A site that mixes exposed backbone, nonpolar side chains and charged groups poses a problem of exchange, because a binder must repay whatever it costs to strip water from each of them. The site in this case lay on phosphoglycolate phosphatase from Clostridia, where a short glycine-methionine-proline loop ran between helices, and its partner was a helical minibinder of 66 residues. Every structure and binding outcome described here was predicted by computation, and none was measured.

Target sequence: MDSIIFDVDGTLWNSTEIVAKAWSEVVRLEPDIHVEITASSLTPLFGKILPEIAQALFPKESKERQLNLINKCCEKEHQFLLKETAPVYPRLEDTLKILSQKYPLYIVSNCQSGYVEVFLQSTGYDHYFKGHLCSGDTGMPKGPNIVQLMKTHRLKSPIYIGDTLGDYTASKEAGIPFVYASYGFGEVPDYDYTIAEPYDLVSLFSK

Starting binder sequence: MTKRERLVQNLDVALRYAGNPELFDKYLKEIEGMSEKEIIDFTAEVMKENGFSDEDVALFKKVLLQ

Structure prediction before any mutation:
Amino acid sequence: MDSIIFDVDGTLWNSTEIVAKAWSEVVRLEPDIHVEITASSLTPLFGKILPEIAQALFPKESKERQLNLINKCCEKEHQFLLKETAPVYPRLEDTLKILSQKYPLYIVSNCQSGYVEVFLQSTGYDHYFKGHLCSGDTGMPKGPNIVQLMKTHRLKSPIYIGDTLGDYTASKEAGIPFVYASYGFGEVPDYDYTIAEPYDLVSLFSK
Amino acid sequence: MTKRERLVQNLDVALRYAGNPELFDKYLKEIEGMSEKEIIDFTAEVMKENGFSDEDVALFKKVLLQ
């Protein structure tokens, strides 16, 4: 193992309450949109790429309008997350401090352009990470972005830490081990390792 | 990296992820004379043929056609 690649939502922090407030504000300003958005309604959607989320939230709208609405939502959530840091999972910073002394750390996420930067700025954790990619920057979903990150940074044996079926699928197809964050949003059919909190990574990989 | 080089890389990584890396040299020849828009459309079709969802393809086109 030469490196560690993380998801963000459901793995590093739980942004669902703040995001639900931001997205609800956007939707409230649309007189013809009657979708209720809560942290619990977002939980099964987090980890998907934005067109998928927009289809789930606004199924009656055209694809063009779905993308317009979800873009407004993403802009608002960036504002909210910079004003108020979402709750990080227990002992996350201690975990990142210890792991980054032994391994280069990376992020790969199915989020919009700018979101990973918001996470890093809002938490102050950018100095723990050597690089990141997201689907909003590359136009590719998580699996191909893992492959691209491995090529760019010459990673031979990374592991992927995530919490959803999409994370499991992307890791398996990219041919790297999957660590299931059982405290996150989703359920998975299999994993190489599992953690009940971020600090379990120290017990698994810090020796 | 130019936009064309980025588009060629996207084709390469999509094929690698799908388990068909050997097709890259063939497809690189097929796109040689194509415009950027044509390469985007070509890569979108390759993605569909290799198990990428309609939503994956929509994201790809949205980001790269800007």
């Amino acid at each position: 193992m030469d490196s560690i690649i993380f998801d963000v939502d459901g793995t590093l922090w739980n942004s669902t309450e703040i995001v639900a407030k931001a997205w609800s504000e956007v939707v409230r300003l649309e007189p013809d949109i009657h979708v209720e958005i809560t942290a619990s309604s977002l939980t099964p959607l987090f980890g998907k790429i934005l067109p998928e989320i927009a289809q789930a939230l606004f199924p009656k709208e055209s694809k063009e309008r779905q993308l317009n609405l979800i873009n407004k939502c993403c802009e608002k959530e960036h504002q909210f997350l910079l004003k108020e840091t979402a709750p990080v999972y227990p002992r996350l910073e201690d975990t990142l401090k210890i792991l980054s002394q032994k391994y280069p750390l990376y992020i790969v996420s199915n989020c919009q352009s700018g979101y990973v930067e918001v996470f890093l700025q809002s938490t102050g954790y950018d100095h723990y990470f050597k690089g990141h990619l997201c689907s909003g920057d590359t136009g590719m979903p998580k699996g191909p972005n893992i492959v691209q990150l491995m090529k760019t940074h010459r990673l031979k044996s990374p592991i992927y830490i995530g919490d959803t079926l999409g994370d499991y699928t992307a890791s398996k197809e990219a041919g790297i081990p999957f660590v299931y964050a059982s405290y996150g949003f989703g359920e998975v059919p299999d994993y190489d390792y599992t953690i009940a909190e971020p600090y379990d990574l120290v017990s698994l990989f810090s020796k | 990296m130019t936009k064309r080089e980025r588009l060629v890389q996207n084709l390469d990584v999509a094929l690698r992820y799908a388990g068909n890396p050997e097709l890259f040299d063939k497809y690189l020849k097929e796109i040689e004379g194509m415009s950027e828009k044509e390469i985007i459309d070509f890569t979108a079709e390759v993605m569909k043929e290799n198990g990428f969802s309609d939503e994956d393809v929509a994201l790809f086109k949205k980001v790269l056609l800007q």

The binder presented its first and fourth helices to the target's Gly139, Met140 and Pro141 and the surfaces on either side. Each variant was made from, and compared with, the best design so far, called the incumbent.

## Variant 1: serine at 13

The mutation p.Val13Ser replaced a valine in binder helix 1 that rested against the target's Val147 and Gln148. The variant ranked far worse. It could not be placed reliably on the target, so loss of nonpolar surface was only a plausible explanation.

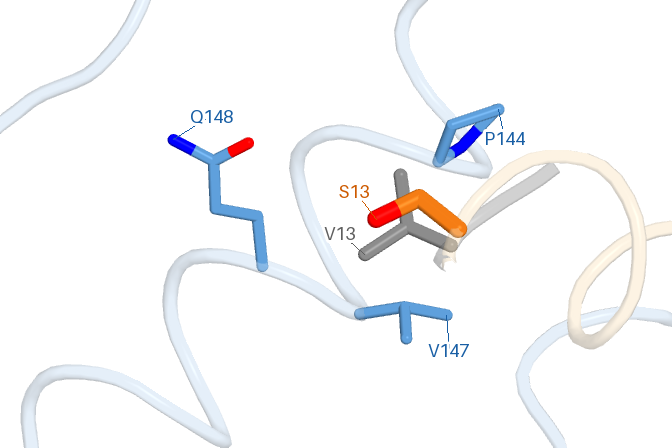
The p.Val13Ser variant laid onto the incumbent's pose, with the old side chain in gray, the new one in orange, and target Pro144, Val147 and Gln148 in blue. Throughout, dashed lines are the polar contacts of just the one model drawn; the description keeps to bonds found in a majority of the models.

## Variant 2: threonine at 13

At the same contact with target Val147 and Gln148, p.Val13Thr exchanged a methyl group for a hydroxyl. The modelled interaction got weaker. Threonine touched target Pro144 and Val147, while binder Arg6 lost its hydrogen bond to the backbone of target Asp137. Keeping valine's branched shape probably softened the cost of a polar group here.

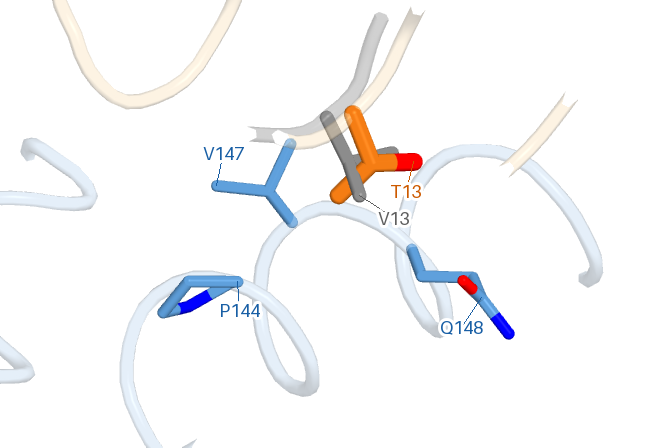
The p.Val13Thr mutation beside target Pro144, Val147 and Gln148.

## Variant 3: arginine at 64

In binder helix 4, p.Leu64Arg replaced a leucine that only grazed target Thr138 and Gly139. A large predicted loss followed. No dependable binding arrangement emerged, and the leucine's sparse contacts did not explain why.

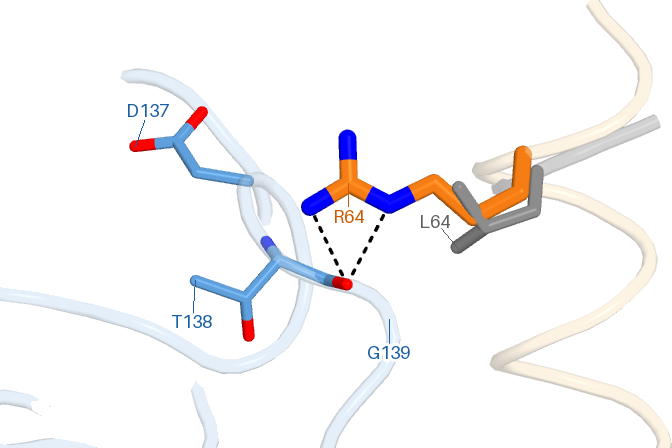
The p.Leu64Arg mutation near target Asp137, Thr138 and Gly139.

## Variant 4: glutamate at 16

The mutation p.Arg16Glu reversed the charge of a helix 1 residue lying against target Val147. It was predicted to strengthen binding, and the variant became the incumbent. Glutamate kept that contact and formed a salt bridge with target Lys151, suggesting that an acid suited the neighborhood better than another positive charge. Binder Val13 also reached that lysine and binder Glu55 paired with target Lys63, although binder Arg6 lost its bond to the target backbone.

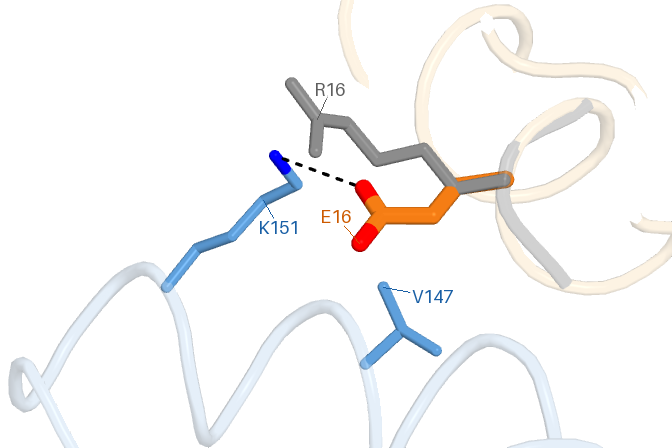
The p.Arg16Glu mutation with target Val147 and Lys151.

## Variant 5: tyrosine at 59

The mutation p.Leu59Tyr altered a helix 4 leucine nestled among target Ile49, Pro51, Ser135 and Gly139. The calculation disfavored it. Tyrosine retained those neighbors and binder Phe52 gained target Met140, but binder Val13, Tyr17 and Glu55 lost touch with target Lys151, Ala170 and Pro51, respectively. Accommodating the ring may have disturbed the fit elsewhere.

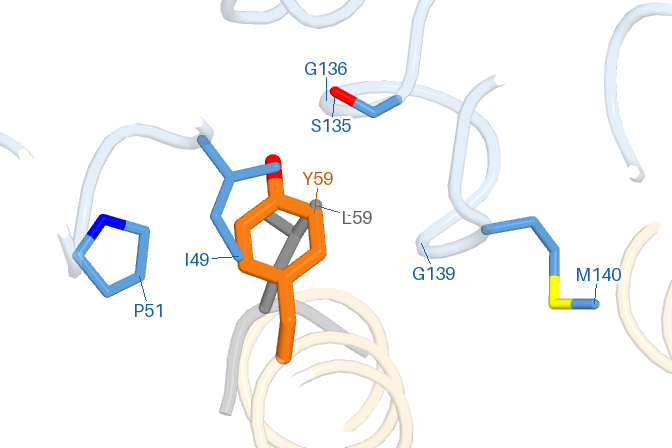
The p.Leu59Tyr mutation among target Ile49, Pro51, Ser135 and Gly139.

## Variant 6: glutamine at 60

With p.Phe60Gln, helix 4 gave up a phenylalanine that covered target Gly139 and Met140 and shared a backbone-to-backbone hydrogen bond with the glycine. The modelled interaction became much weaker. Glutamine scarcely reached the glycine, and the binder shifted, gaining contacts along target Gly136 to Thr138 while its Gln9 and Asn10 left target Gln148 and Met140. The ring had probably helped hold the backbones in register.

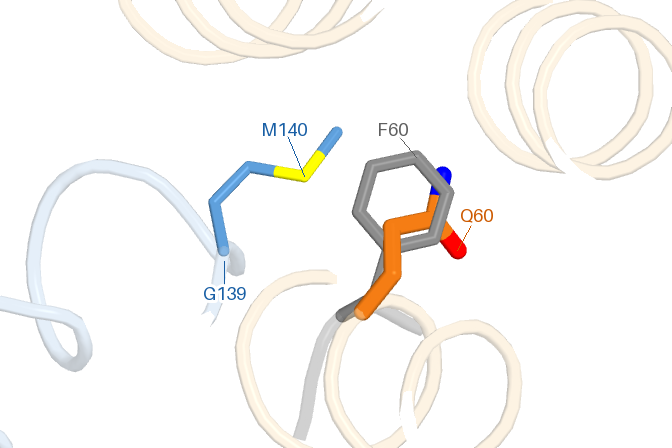
The p.Phe60Gln mutation opposite target Gly139 and Met140.

## Variant 7: positions 36, 58 and 64

This variant combined p.Glu36Asp/p.Ala58Glu/p.Leu64Lys. Binder Glu36, in helix 3, had no persistent target contact; in helix 4, Ala58 brushed target Pro51, and Leu64 brushed target Thr138 and Gly139. The combination ranked better and was carried forward whole.

Binder Asp36 remained uninvolved, Glu58 took over from Glu55 the salt bridge to target Lys63, and binder Lys64 hydrogen-bonded to the backbone of target Thr138. Either new interaction could have helped, but neither was tested alone. Given the earlier arginine result, positive charge by itself was an unlikely explanation at position 64.

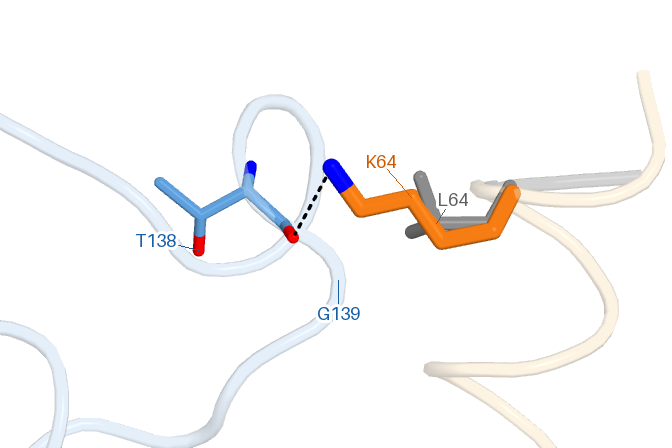
The p.Leu64Lys mutation beside target Thr138 and Gly139.

## Variant 8: aspartate at 13

The mutation p.Val13Asp put an acid where valine now touched target Val147, Gln148 and Lys151. It was predicted to weaken binding greatly, and the binder's placement became uncertain. Despite the nearby lysine, removing water from a carboxylate at this position was probably too costly.

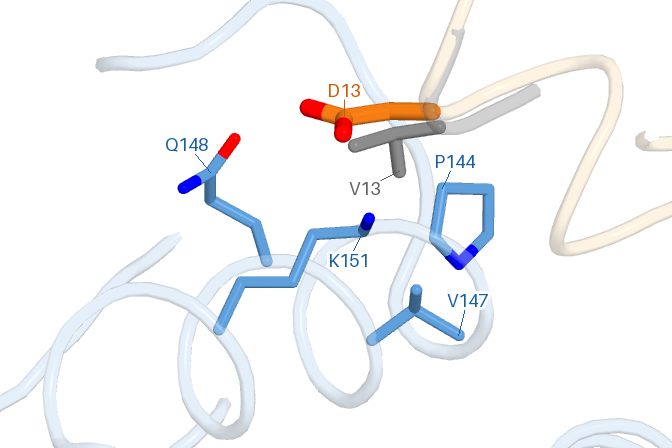
The p.Val13Asp variant laid onto the incumbent's pose, with target Pro144, Val147, Gln148 and Lys151.

## Variant 9: tryptophan at 59

The mutation p.Leu59Trp enlarged the side chain facing target Ile49, Pro51, Ser135 and Gly139. The result was a predicted loss. Tryptophan reached target Leu50 and Gly136 and hydrogen-bonded to the backbone of Ser135, but binder Asp56 came close to the likewise negative target Glu52. As with tyrosine, a large ring seemed to fit locally at a price elsewhere.

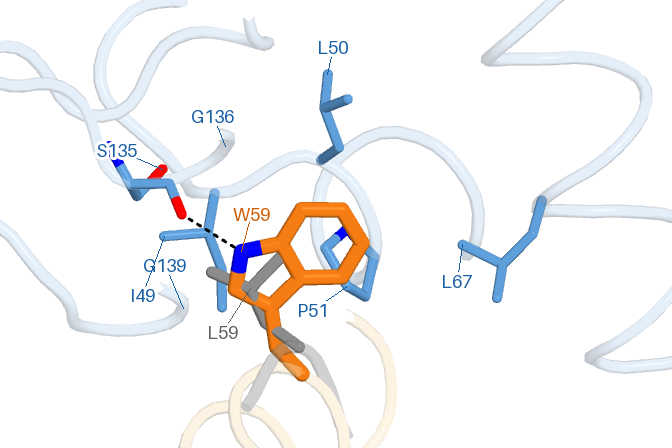
The p.Leu59Trp mutation among target Ile49, Leu50, Pro51, Ser135, Gly136 and Gly139.

## Variant 10: phenylalanine at 10

In helix 1, p.Asn10Phe replaced an asparagine that leaned on target Met140. This variant was strongly disfavored by the calculation. The ring contacted target Gly139 and Met140, but binder Met47 lost the methionine, and binder Phe60 lost both its packing and its backbone hydrogen bond with the glycine. The added bulk apparently competed for an already occupied surface.

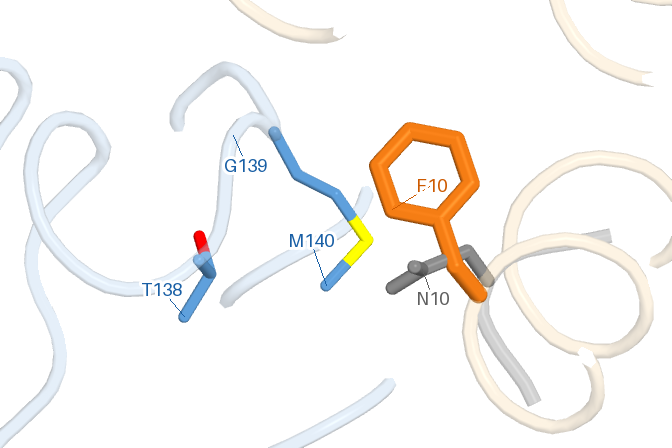
The p.Asn10Phe mutation against target Thr138, Gly139 and Met140.

## Variant 11: positions 17, 52 and 64

The mutations p.Tyr17His/p.Phe52Leu/p.Lys64Asn came together. Binder Tyr17 had spanned target Gly143, Pro144, Val147, Ala170 and Glu173; Phe52, in a binder loop, had covered target Pro141 and Pro144; and binder Lys64 had bonded to the target backbone at Thr138. The variant ranked much worse.

Histidine retained only target Pro144 and Glu173, while leucine and asparagine hardly reached the target. Shorter side chains probably left the surface poorly covered, though the loss could not be divided among them.

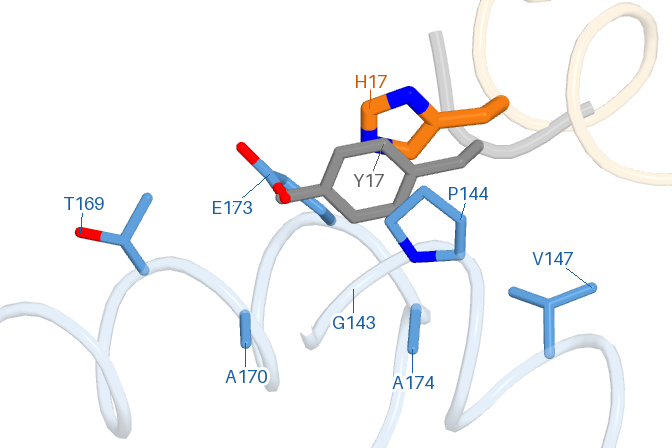
The p.Tyr17His mutation with target Gly143, Pro144, Val147, Ala170 and Glu173.

## Variant 12: positions 13, 63 and 64

The set p.Val13Asn/p.Val63Lys/p.Lys64Tyr changed, in order, the valine against target Val147, Gln148 and Lys151, the valine against Gly139, and the lysine bonded to Thr138. The predicted loss was large.

In a shifted pose, asparagine hydrogen-bonded to target Gln148 and Lys151, and the new lysine and tyrosine to the target backbone at Gly136 and Thr138. Binder Tyr17 and Phe60, however, no longer lay against target Val147 and Gly139, respectively. The polar contacts apparently did not repay the disturbed packing, though no mutation could be singled out.

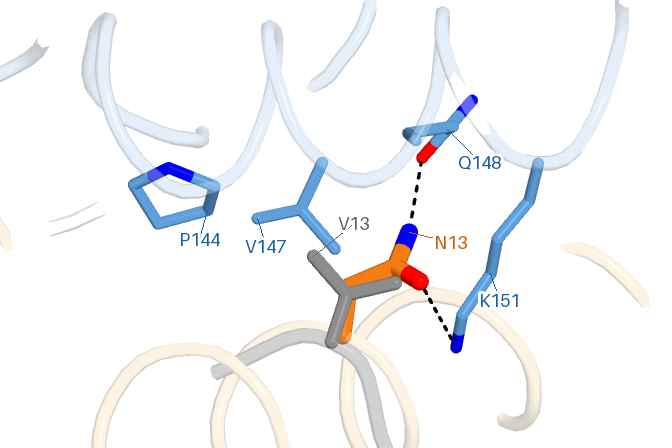
The p.Val13Asn mutation beside target Pro144, Val147, Gln148 and Lys151.

## Variant 13: positions 13, 59 and 63

In p.Val13Gln/p.Leu59Gln/p.Val63Phe, glutamines replaced the valine facing target Val147, Gln148 and Lys151 and the leucine facing Ile49, Pro51, Ser135 and Gly139, while phenylalanine replaced the valine on Gly139. The modelled interaction got far weaker.

Binder Gln13 hydrogen-bonded to target Asn145, binder Gln59 kept only target Ile49, and the new ring spread over target Gly136, Thr138 and Gly139. Binder Phe60 lost its hold on that glycine. Reduced nonpolar packing and crowding at the loop may both have contributed.

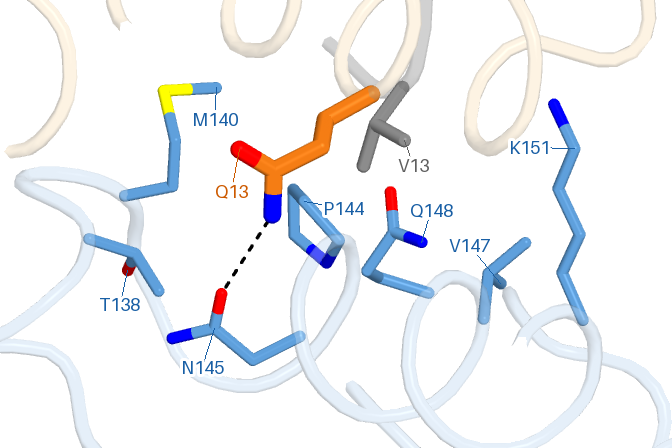
The p.Val13Gln mutation near target Met140, Asn145, Val147 and Gln148.

## Variant 14: isoleucine at 63

The mutation p.Val63Ile added a carbon to the helix 4 valine touching target Gly139. Predicted binding was essentially unchanged, and the incumbent stayed. Isoleucine also reached target Gly136, suggesting room for modest growth but little reward for it.

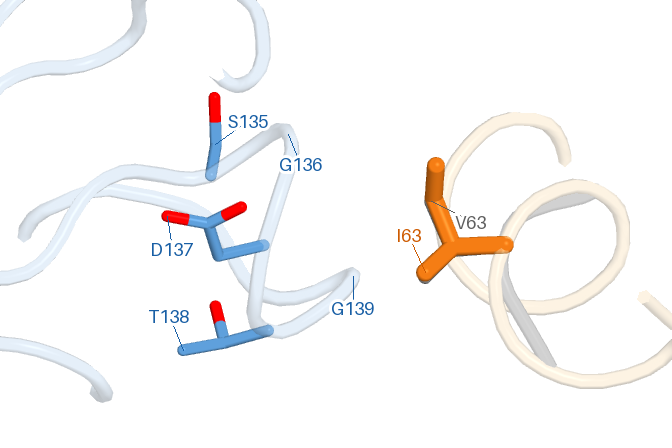
The p.Val63Ile mutation along target Ser135 to Gly139.

## Variant 15: lysine at 14

In helix 1, p.Ala14Lys replaced an alanine in marginal contact with target Met140. The variant ranked far worse and yielded no trustworthy pose. A long, charged side chain may have found neither room nor water beside the methionine.

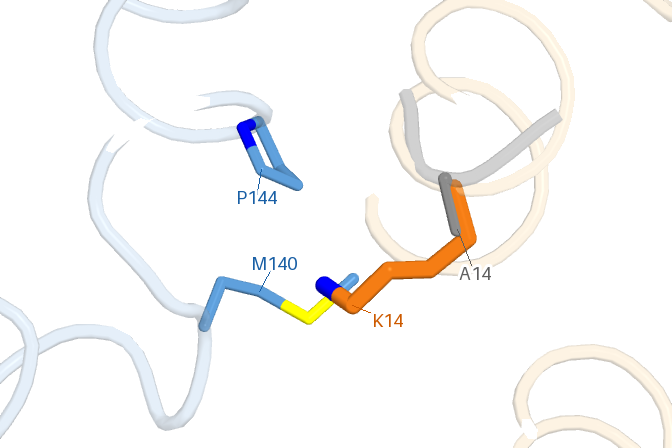
The p.Ala14Lys variant laid onto the incumbent's pose, with target Met140 and Pro144.

## Variant 16: lysine at 6

The mutation p.Arg6Lys conserved the charge of a helix 1 residue that by now had no lasting contact with the target. The calculation favored it, making this variant the incumbent. Lysine made no lasting contact either, so the interface offered no explanation.

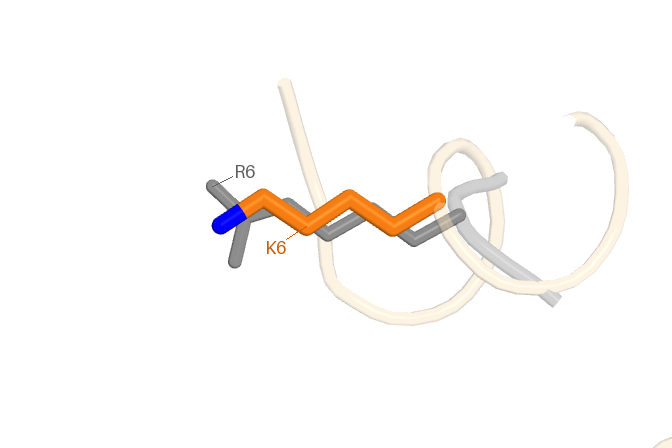
The p.Arg6Lys mutation, with no target residue near enough to be drawn.

## Variant 17: positions 17, 47 and 52

The combination p.Tyr17Val/p.Met47Val/p.Phe52Val replaced the tyrosine spanning target Gly143, Pro144, Val147, Ala170 and Glu173, the helix 3 methionine against target Met140, and the phenylalanine over target Pro141 and Pro144. Binding was predicted to weaken sharply, and no reliable complex was obtained. Valines preserved nonpolar character but probably lacked the reach, although their separate effects remained unknown.

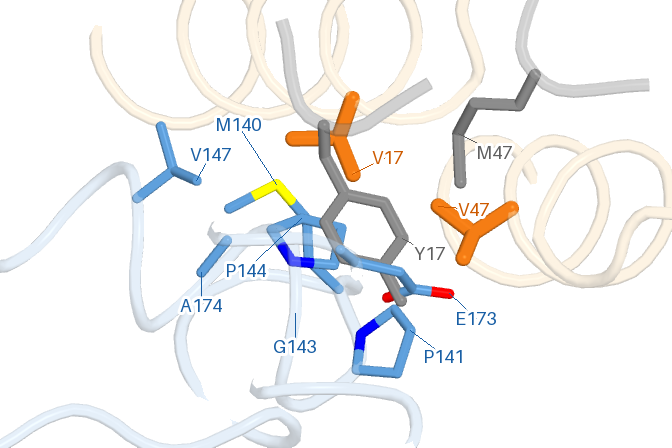
The p.Tyr17Val/p.Met47Val mutations with target Met140, Pro141, Pro144, Val147 and Glu173.

## The resulting design and the site's preferences

The best design was variant 16, which carried p.Arg6Lys/p.Arg16Glu/p.Glu36Asp/p.Ala58Glu/p.Leu64Lys. It ranked far better than the start, and its interface was predicted with confidence.

Final binder sequence: MTKREKLVQNLDVALEYAGNPELFDKYLKEIEGMSDKEIIDFTAEVMKENGFSDEDVELFKKVKLQ

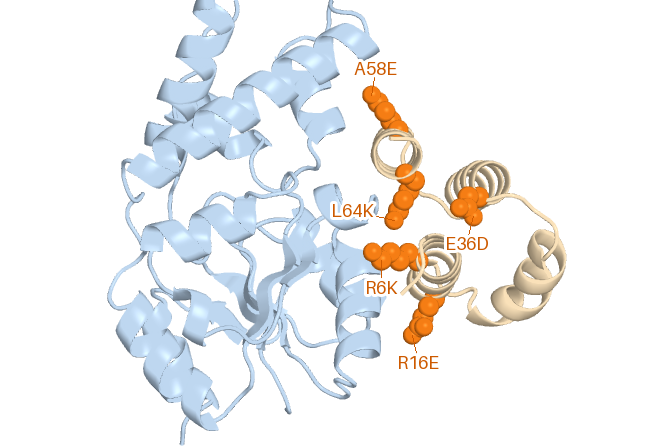
The whole final complex, with the target in pale blue, the binder in pale orange, and side chains that differ from the start as orange spheres.

The predictions favored a closely fitted, largely nonpolar center. On the binder this meant a small branched hydrocarbon at 13 against target Val147 and Gln148, leucine rather than a large ring at 59 against target Ile49 and Pro51, and phenylalanine at 60 over target Gly139 and Met140, with its backbone hydrogen bond intact. Aromatic residues at 17 and 52 and methionine at 47 were also preferred, though only combined mutations tested them.

Around that center, the calculation favored complementary charge: glutamate at binder position 16 for target Lys151 and, as part of a combination, glutamate at 58 for target Lys63, along with lysine at 64 for the target backbone. Binder position 63 accepted valine or isoleucine. The predictions disfavored polar residues at 13, glutamine at 60, arginine at 64, and phenylalanine at 10 or lysine at 14 beside target Met140. New contacts brought no predicted gain when they came at the expense of the central packing.